Engineer: The target is the rhodanese domain of tRNA 2-selenouridine synthase from Nitrosomonas europaea: FIADTPLIDVRAPVEFTQGSLPGAVNLPILNDEERALVGTTYKQQGSEAAIKLGYEMVSGSVKQNRLQQWLDFIHQHPRAILYCFRGGKRSQITQQWLRDTGIDSPLITGGYKRARQFLISTID

The starting design is a 68-residue minibinder: QEELEEFLEEFKEEKKELKEELKELKEEGGSEEDLEFLKDEFFIDHFLFVAFNFGVDEDAIKKFKKLN

Predicted starting complex, target first:
């Protein structure tokens, strides 16, 4: 049953609060403030500025702290599966950073969007 | 790089999917805030992917910028 599977939702807390897969824990790659700042920077200064800001914000100790949160969870739940909302970009980044440490965690293709649609279509 | 070109092709296709999602959300009575949130989610995801897979390489950013 999917609710018994350890799931890591790497979306921002505001996204997680609006809807998440059963039993998922929210361990975001980008928090609400960072998500908002990247979005504002994009609208005011364009995509180049937003990309550079994202890189700067989640690097060094910030990156290591987030990576450690994922590692701590996976050490307790080795079968954990990663997901984000759709194309899996955030979960792919997370997966790669974990792989760089020697940990291989699978992800849900299509993310929350596809998984939610599947669950709705299969529930009688 | 070959990886960048693959990402750019995926981005184009995913942007088409976003357009359909926005249309559906609007038809279902979604607010402008709902539409904005969905767009922000899409673009922020891709900004992060560019940043962490291609770095702050000016050529990669320039090519991506042309598509959005």
């Amino acid at each position: 049953f999917i609710a018994d599977t350890p799931l890591i939702d790497v979306r921002a807390p505001v996204e997680f609060t609006q809807g998440s897969l059963p039993g998922a824990v929210n361990l975001p790659i980008l928090n609400d403030e960072e998500r908002a700042l990247v979005g504002t920077t994009y609208k005011q200064q364009g995509s180049e500025a937003a990309i550079k800001l994202g890189y700067e914000m989640v690097s060094g100790s910030v990156k290591q702290n987030r990576l450690q949160q994922w590692l701590d969870f996976i050490h307790q739940h080795p079968r954990a599966i990663l997901y984000c909302f759709r194309g899996g970009k955030r979960s792919q980044i997370t997966q790669q950073w974990l792989r760089d440490t020697g940990i291989d965690s699978p992800l849900i293709t299509g993310g929350y969007k596809r998984a939610r649609q599947f669950l709705i279509s299969t529930i009688d | 790089q070959e990886e960048l070109e693959e990402f750019l092709e995926e981005f184009k296709e995913e942007k088409k999917e976003l357009k359909e999602e926005l249309k559906e959300l609007k038809e279902e009575g979604g607010s402008e805030e709902d539409l904005e949130f969905l767009k922000d989610e899409f673009f922020i995801d891709h900004f992060l992917f560019v940043a962490f897979n291609f770095g702050v390489d000016e050529d990669a950013i320039k090519k991506f910028k042309k598509l959005n």

Where do they meet?

Analyst: The binder's second helix lies across a hydrophobic patch around target Ile51, Tyr55 and Ile93, and a basic region around target Arg35, Arg86, Lys89 and Arg90. Its first and third helices touch the edges. All structures and binding changes here are a model's predictions, not measurements.

Engineer: Each variant is compared with the parent sequence, the best design so far. What do Leu38Ile and Phe52Leu do in the second helix?

Analyst: Predicted affinity hardly changes, so neither is kept. Ile38 loses leucine's packing on target Phe85. Leu52 still meets target Ile93 and Trp97 but no longer reaches Tyr55 or Val58, suggesting that a smaller hydrophobic residue can suffice there.

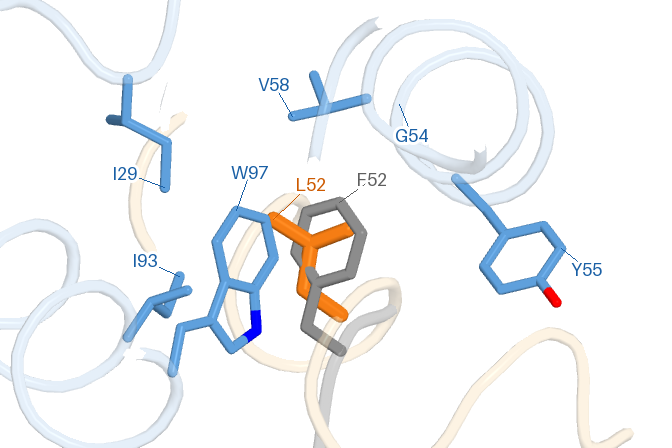
Phe52Leu near target Tyr55, Val58, Ile93 and Trp97, with the old side chain gray, the new one orange and target residues blue. In every panel, a dashed line is a polar contact in that particular model; the discussion ignores those that don't recur across predictions.

Engineer: What about Glu14Asp, in the first helix, with Phe49Tyr in the second?

Analyst: The variant ranks about level, and the parent stays. The shorter Asp14 gives up a salt bridge to target Lys89, while Tyr49 rests against target Lys89 and Gln92 as phenylalanine does.

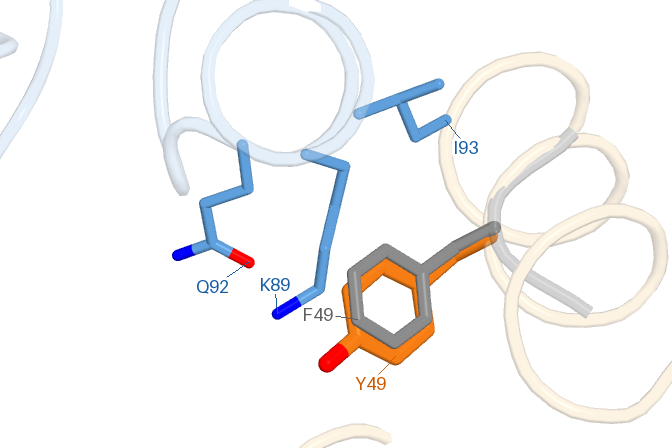
Phe49Tyr beside target Lys89, Gln92 and Ile93.

Engineer: And Glu10Met with Glu41Asp?

Analyst: Binding is expected to stay much the same, so these are left behind. Met10 loses the salt bridge to target Lys89. Asp41 keeps the one to target Arg90, lets go of Arg86 and Phe85, and remains near the like charge of target Glu15.

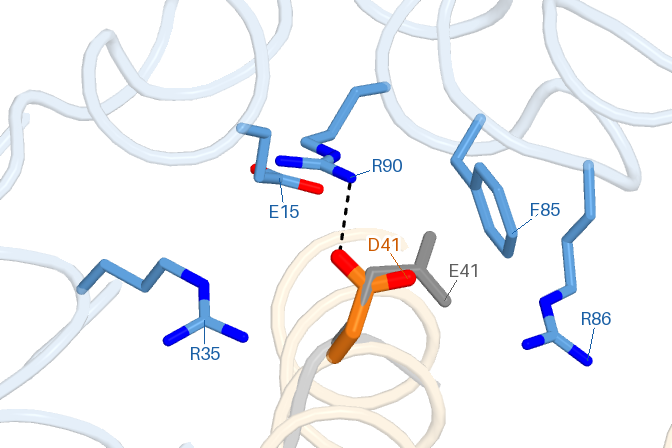
Glu41Asp among target Glu15, Arg35, Phe85, Arg86 and Arg90.

Engineer: How does Glu41Gln fare with Asn68Arg at the C-terminus?

Analyst: It ranks alongside the parent and is not adopted. Gln41 trades its salt bridges for a hydrogen bond to target Arg35, and removing the repulsion from target Glu15 may offset that loss. Arg68 leans on target Tyr42, whereas asparagine hydrogen-bonds to target Ser47.

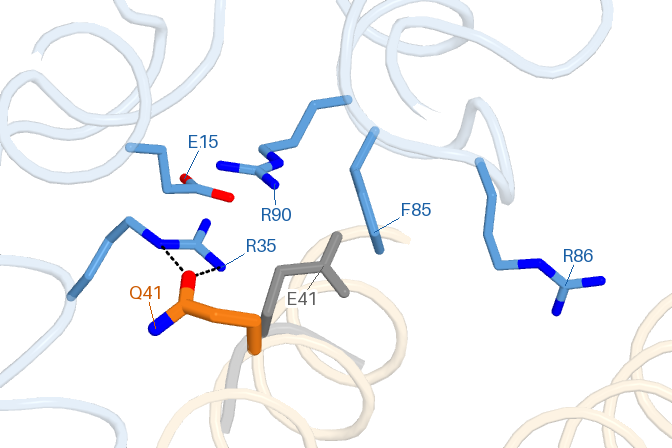
Glu41Gln near target Glu15, Arg35, Arg86 and Arg90.

Engineer: What happens with Asp45Tyr and Phe47Leu, midway along the second helix?

Analyst: This is a poorer predicted binder, and it is dropped. Its placement is too uncertain to read new contacts. In the parent, Asp45 pairs with target Arg90, and Phe47 nestles among target Tyr42, Ser47, Ala50 and Ile51. Losing either the charge or the broad ring could be responsible.

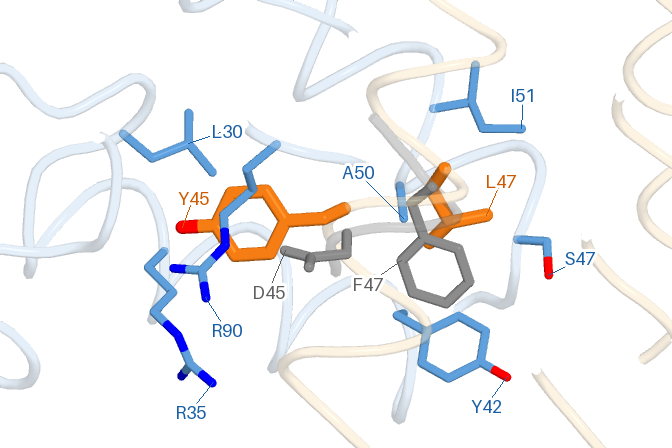
Phe47Leu and Asp45Tyr with target Tyr42, Ser47, Ala50, Ile51 and Arg90.

Engineer: And Glu41Arg with Ala51Val?

Analyst: The pair is expected to reduce affinity sharply and is discarded. No reliable pose emerges. Arginine would put a bulky positive group where glutamate pairs with target Arg86 and Arg90, while valine might crowd the spot where binder Ala51 meets target Ile51 and Tyr55.

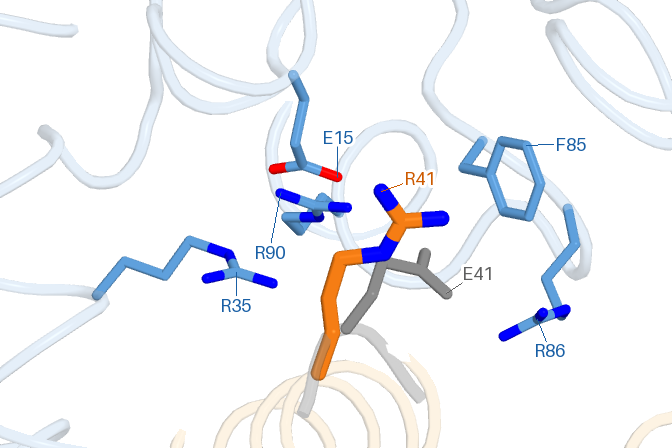
Glu41Arg overlaid on the parent's pose, near target Glu15, Arg35, Arg86 and Arg90.

Engineer: What do Glu36Trp and Phe52Lys give?

Analyst: A far poorer predicted binder, so the parent stands. The model cannot settle on a binding mode. Trp36 cannot form glutamate's salt bridge to target Lys43, and Lys52 would bring a charge among target Tyr55, Val58, Ile93 and Trp97. Burying that charge seems costly, although the two effects cannot be separated.

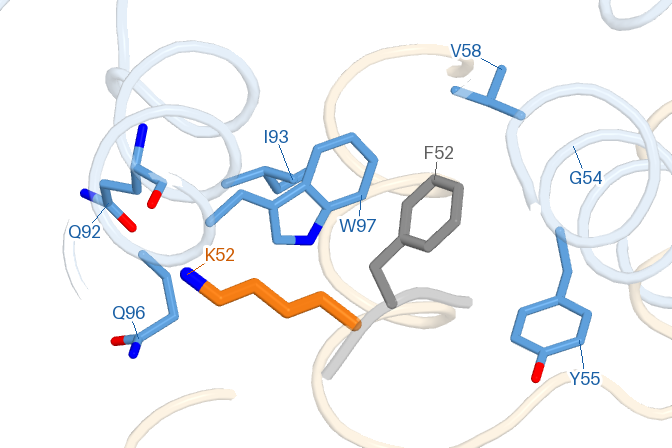
Phe52Lys superimposed on the parent's pose, with target Tyr55, Val58, Ile93 and Trp97.

Engineer: How about Glu41Ser with Asp45Glu?

Analyst: Together they are expected to enhance affinity, and the variant becomes the parent sequence. Ser41 gives up its salt bridges but hydrogen-bonds to target Glu15 and Arg35, turning a like-charged neighbor into a partner. Glu45 preserves the packing on target Lys89 and Arg90 and the salt bridge to Arg90, with a longer reach. Either mutation may contribute.

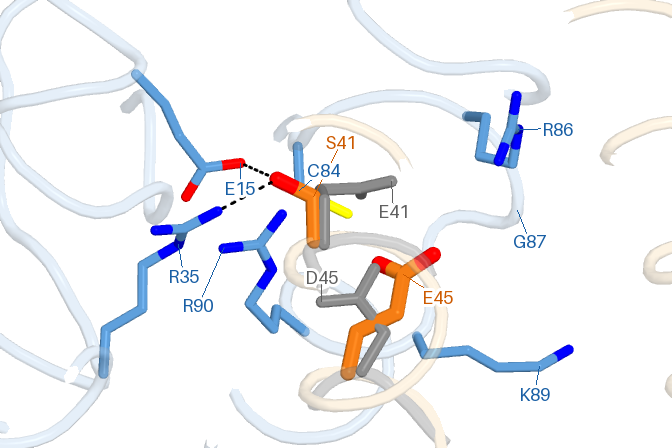
Glu41Ser and Asp45Glu near target Glu15, Arg35, Lys89 and Arg90.

Engineer: On that parent, what do Glu14Asp and Phe43Ile do?

Analyst: They rank worse and are not retained. Asp14 again loses the salt bridge to target Lys89. Ile43 still touches target Tyr42, but binder Ile44 and Ile61 lose contact with target Gly39 and Ile51, respectively. Asp14 appears in an earlier neutral variant, which casts suspicion on Ile43, though the background differs.

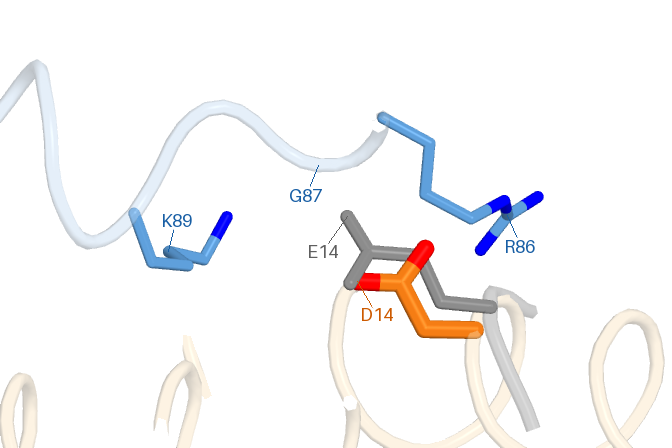
Glu14Asp beside target Arg86, Gly87 and Lys89.

Engineer: And Ser41Tyr with Leu48Ile?

Analyst: Predicted affinity falls steeply, and both are rejected. There is no dependable pose to inspect. Tyrosine may be too large for serine's place between target Glu15 and Arg35. Isoleucine, branching closer to the backbone, may also spoil leucine's fit against target Leu30, Gly54 and Arg90.

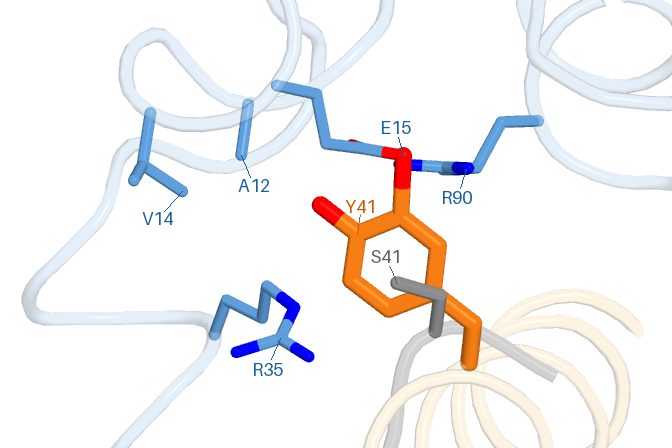
Ser41Tyr near target Val14, Glu15, Arg35 and Arg90.

Engineer: What about Phe49Tyr with Phe52Trp?

Analyst: The variant ranks worse, leaving the parent in place. Tyr49 loses contact with target Gln92. Trp52 keeps phenylalanine's partners and adds packing on target Ile29 and a hydrogen bond to the backbone of target Gly54. The contacts do not clearly explain the decline.

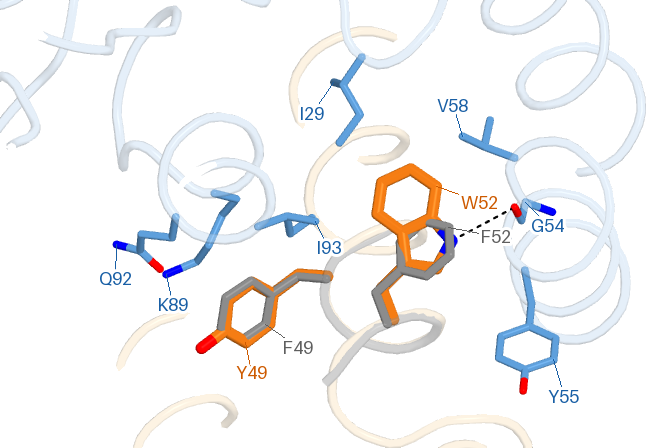
Phe52Trp and Phe49Tyr with target Ile29, Gly54, Tyr55, Lys89, Gln92 and Ile93.

Engineer: How do Asp40Tyr and Glu45Asp compare?

Analyst: They make a poorer predicted binder and are set aside. Tyr40 replaces a salt bridge to target Lys43 with packing on target Tyr42 and Lys43. Asp45 still pairs with target Arg90, but binder Ser41 loses its hydrogen bond to target Glu15, and binder Phe37 parts from target Gln18. The missing charge or the shorter acid could be the cause.

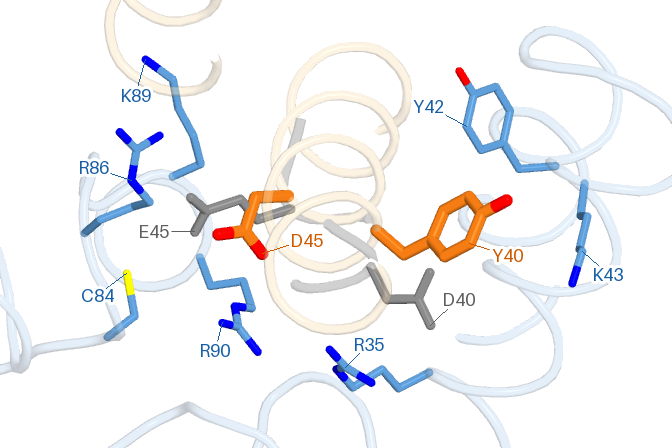
Glu45Asp and Asp40Tyr near target Tyr42, Lys43, Lys89 and Arg90.

Engineer: And Phe43His with Asn68Leu?

Analyst: This variant ranks better, and both mutations enter the parent sequence. His43 lies against target Tyr42 as phenylalanine does, and residue 68 only grazes target Tyr42 and Ser47 before and after. The contacts offer no explanation for the gain.

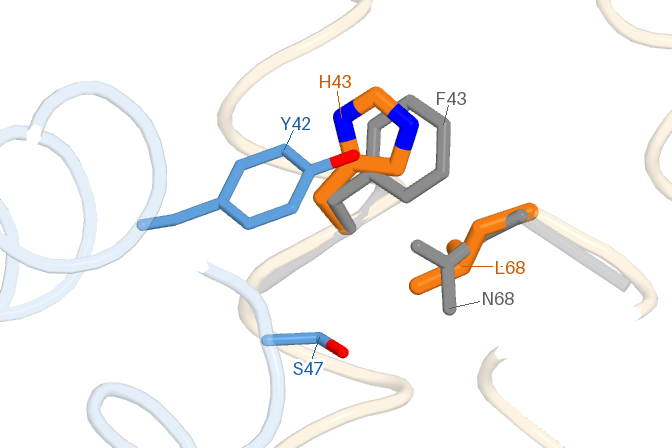
Asn68Leu and Phe43His beside target Tyr42 and Ser47.

Engineer: What comes of Glu3Ala and Leu18Phe in the first helix?

Analyst: The result is a better predicted binder, and it takes over as parent. Residue 3 has no lasting target contact in either form. Leu18 only brushes target Arg86, whereas the larger Phe18 packs against target Phe85 and Arg86, making it the likelier contributor. Binder Ser41 also gains contact with that Phe85, and binder Glu45 gains hydrogen bonds to the backbone of target Gly87 and Gly88, though binder Phe49 leaves target Ile93.

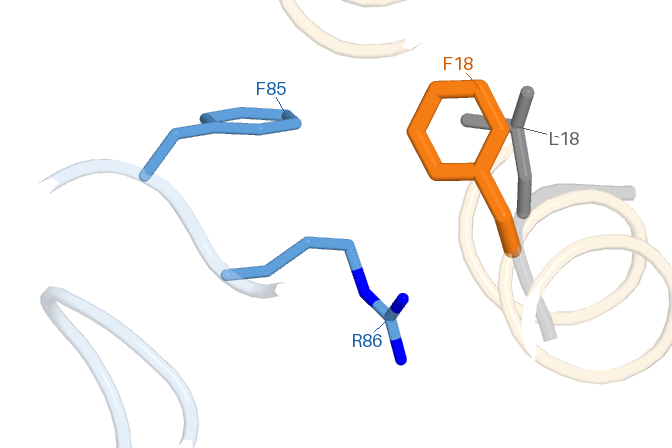
Leu18Phe next to target Phe85 and Arg86.

Engineer: And Ile44Thr with Phe49Tyr?

Analyst: These are expected to reduce affinity, so neither is carried forward. The smaller, more polar Thr44 keeps target Val38 but loses Arg35. Tyr49 swaps target Gln92 for Ile93. Binder Phe18 slips off target Phe85, and binder Glu45 loses its backbone bonds to target Gly88 and Lys89, suggesting a disturbance beyond the mutated positions.

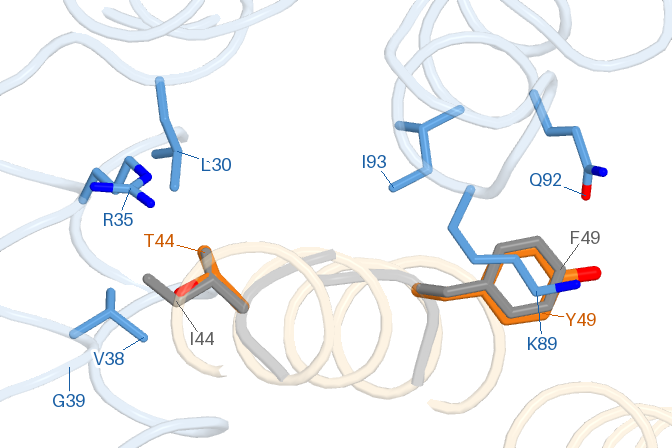
Phe49Tyr and Ile44Thr with target Arg35, Val38, Lys89, Gln92 and Ile93.

Engineer: What about Phe42Leu and Glu45Ala?

Analyst: The variant ranks far worse and is dropped. Its pose is unreliable, but the parent offers a clue. Phe42 only skims target Phe85 and Arg86, while Glu45 pairs with target Arg90 and hydrogen-bonds to the backbone of target Gly87, Gly88 and Lys89. Alanine's side chain can do neither, which probably matters most, although Phe42 could also support the binder's fold.

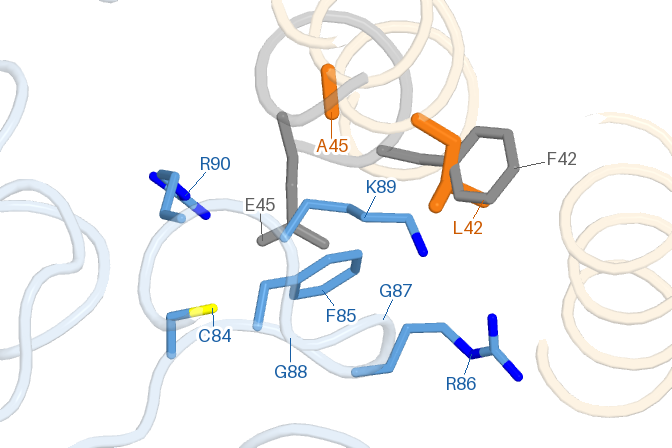
Glu45Ala and Phe42Leu laid onto the parent's pose, near target Phe85, Arg86, Gly87, Gly88, Lys89 and Arg90.

Engineer: And Phe37Thr with His46Glu?

Analyst: A large drop in affinity is predicted, and the parent is kept. Thr37 retains a backbone hydrogen bond to target Arg35 but loses the ring's packing on target Val14, Glu15, Gln18 and Arg35. Glu46 touches target Lys89 as histidine does. Binder Phe18 also loses target Phe85 and Arg86, and binder Glu45 its bond to target Gly87. The missing ring is a plausible main cause.

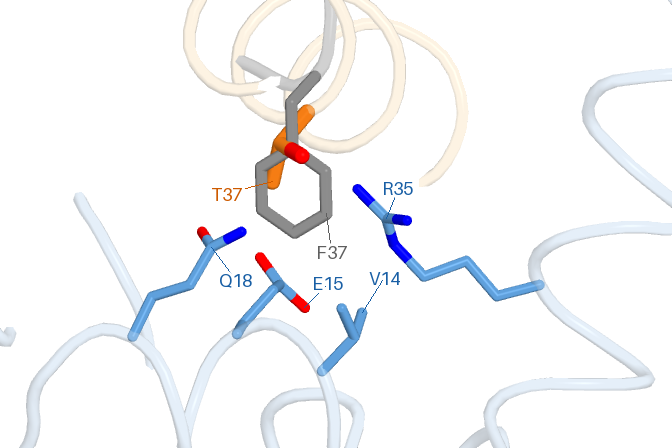
Phe37Thr near target Val14, Glu15, Gln18 and Arg35.

Engineer: Which design comes out best overall?

Analyst: The one carrying Glu3Ala, Leu18Phe, Glu41Ser, Phe43His, Asp45Glu and Asn68Leu. It ranks far better than the start and has a confidently predicted interface.

Its sequence is: QEALEEFLEEFKEEKKEFKEELKELKEEGGSEEDLEFLKDSFHIEHFLFVAFNFGVDEDAIKKFKKLL

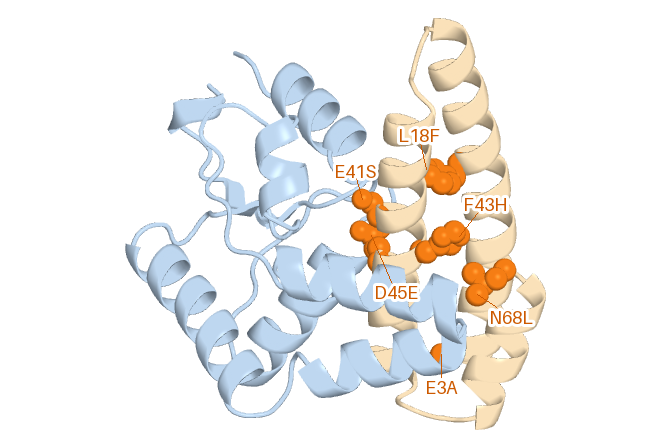
The whole final complex, with the target pale blue, the binder pale orange and side chains that differ from the start as orange spheres.

Engineer: So what does this target want from a binder?

Analyst: Since mutations come in pairs, single-position preferences are inferences. The predictions favor glutamate at binder position 45, reaching target Arg90 and the backbone from Gly87 to Lys89, together with a small polar residue at 41 between target Glu15 and Arg35. They also favor phenylalanine at binder 18, against target Phe85 and Arg86, and keeping the acid at binder 40 opposite target Lys43.

Around those, binder Phe37, Ile44, Phe47, Leu48, Ala51 and Phe52 supply the hydrophobic packing. Position 52 appears to tolerate leucine, while tryptophan's extra contacts come with no predicted gain, nor does any variant with tyrosine at 49. The predictions argue against bulky residues at 41, losing the acid at 45, a charge at 52, and shrinking the side chains at 37, 44 or 47.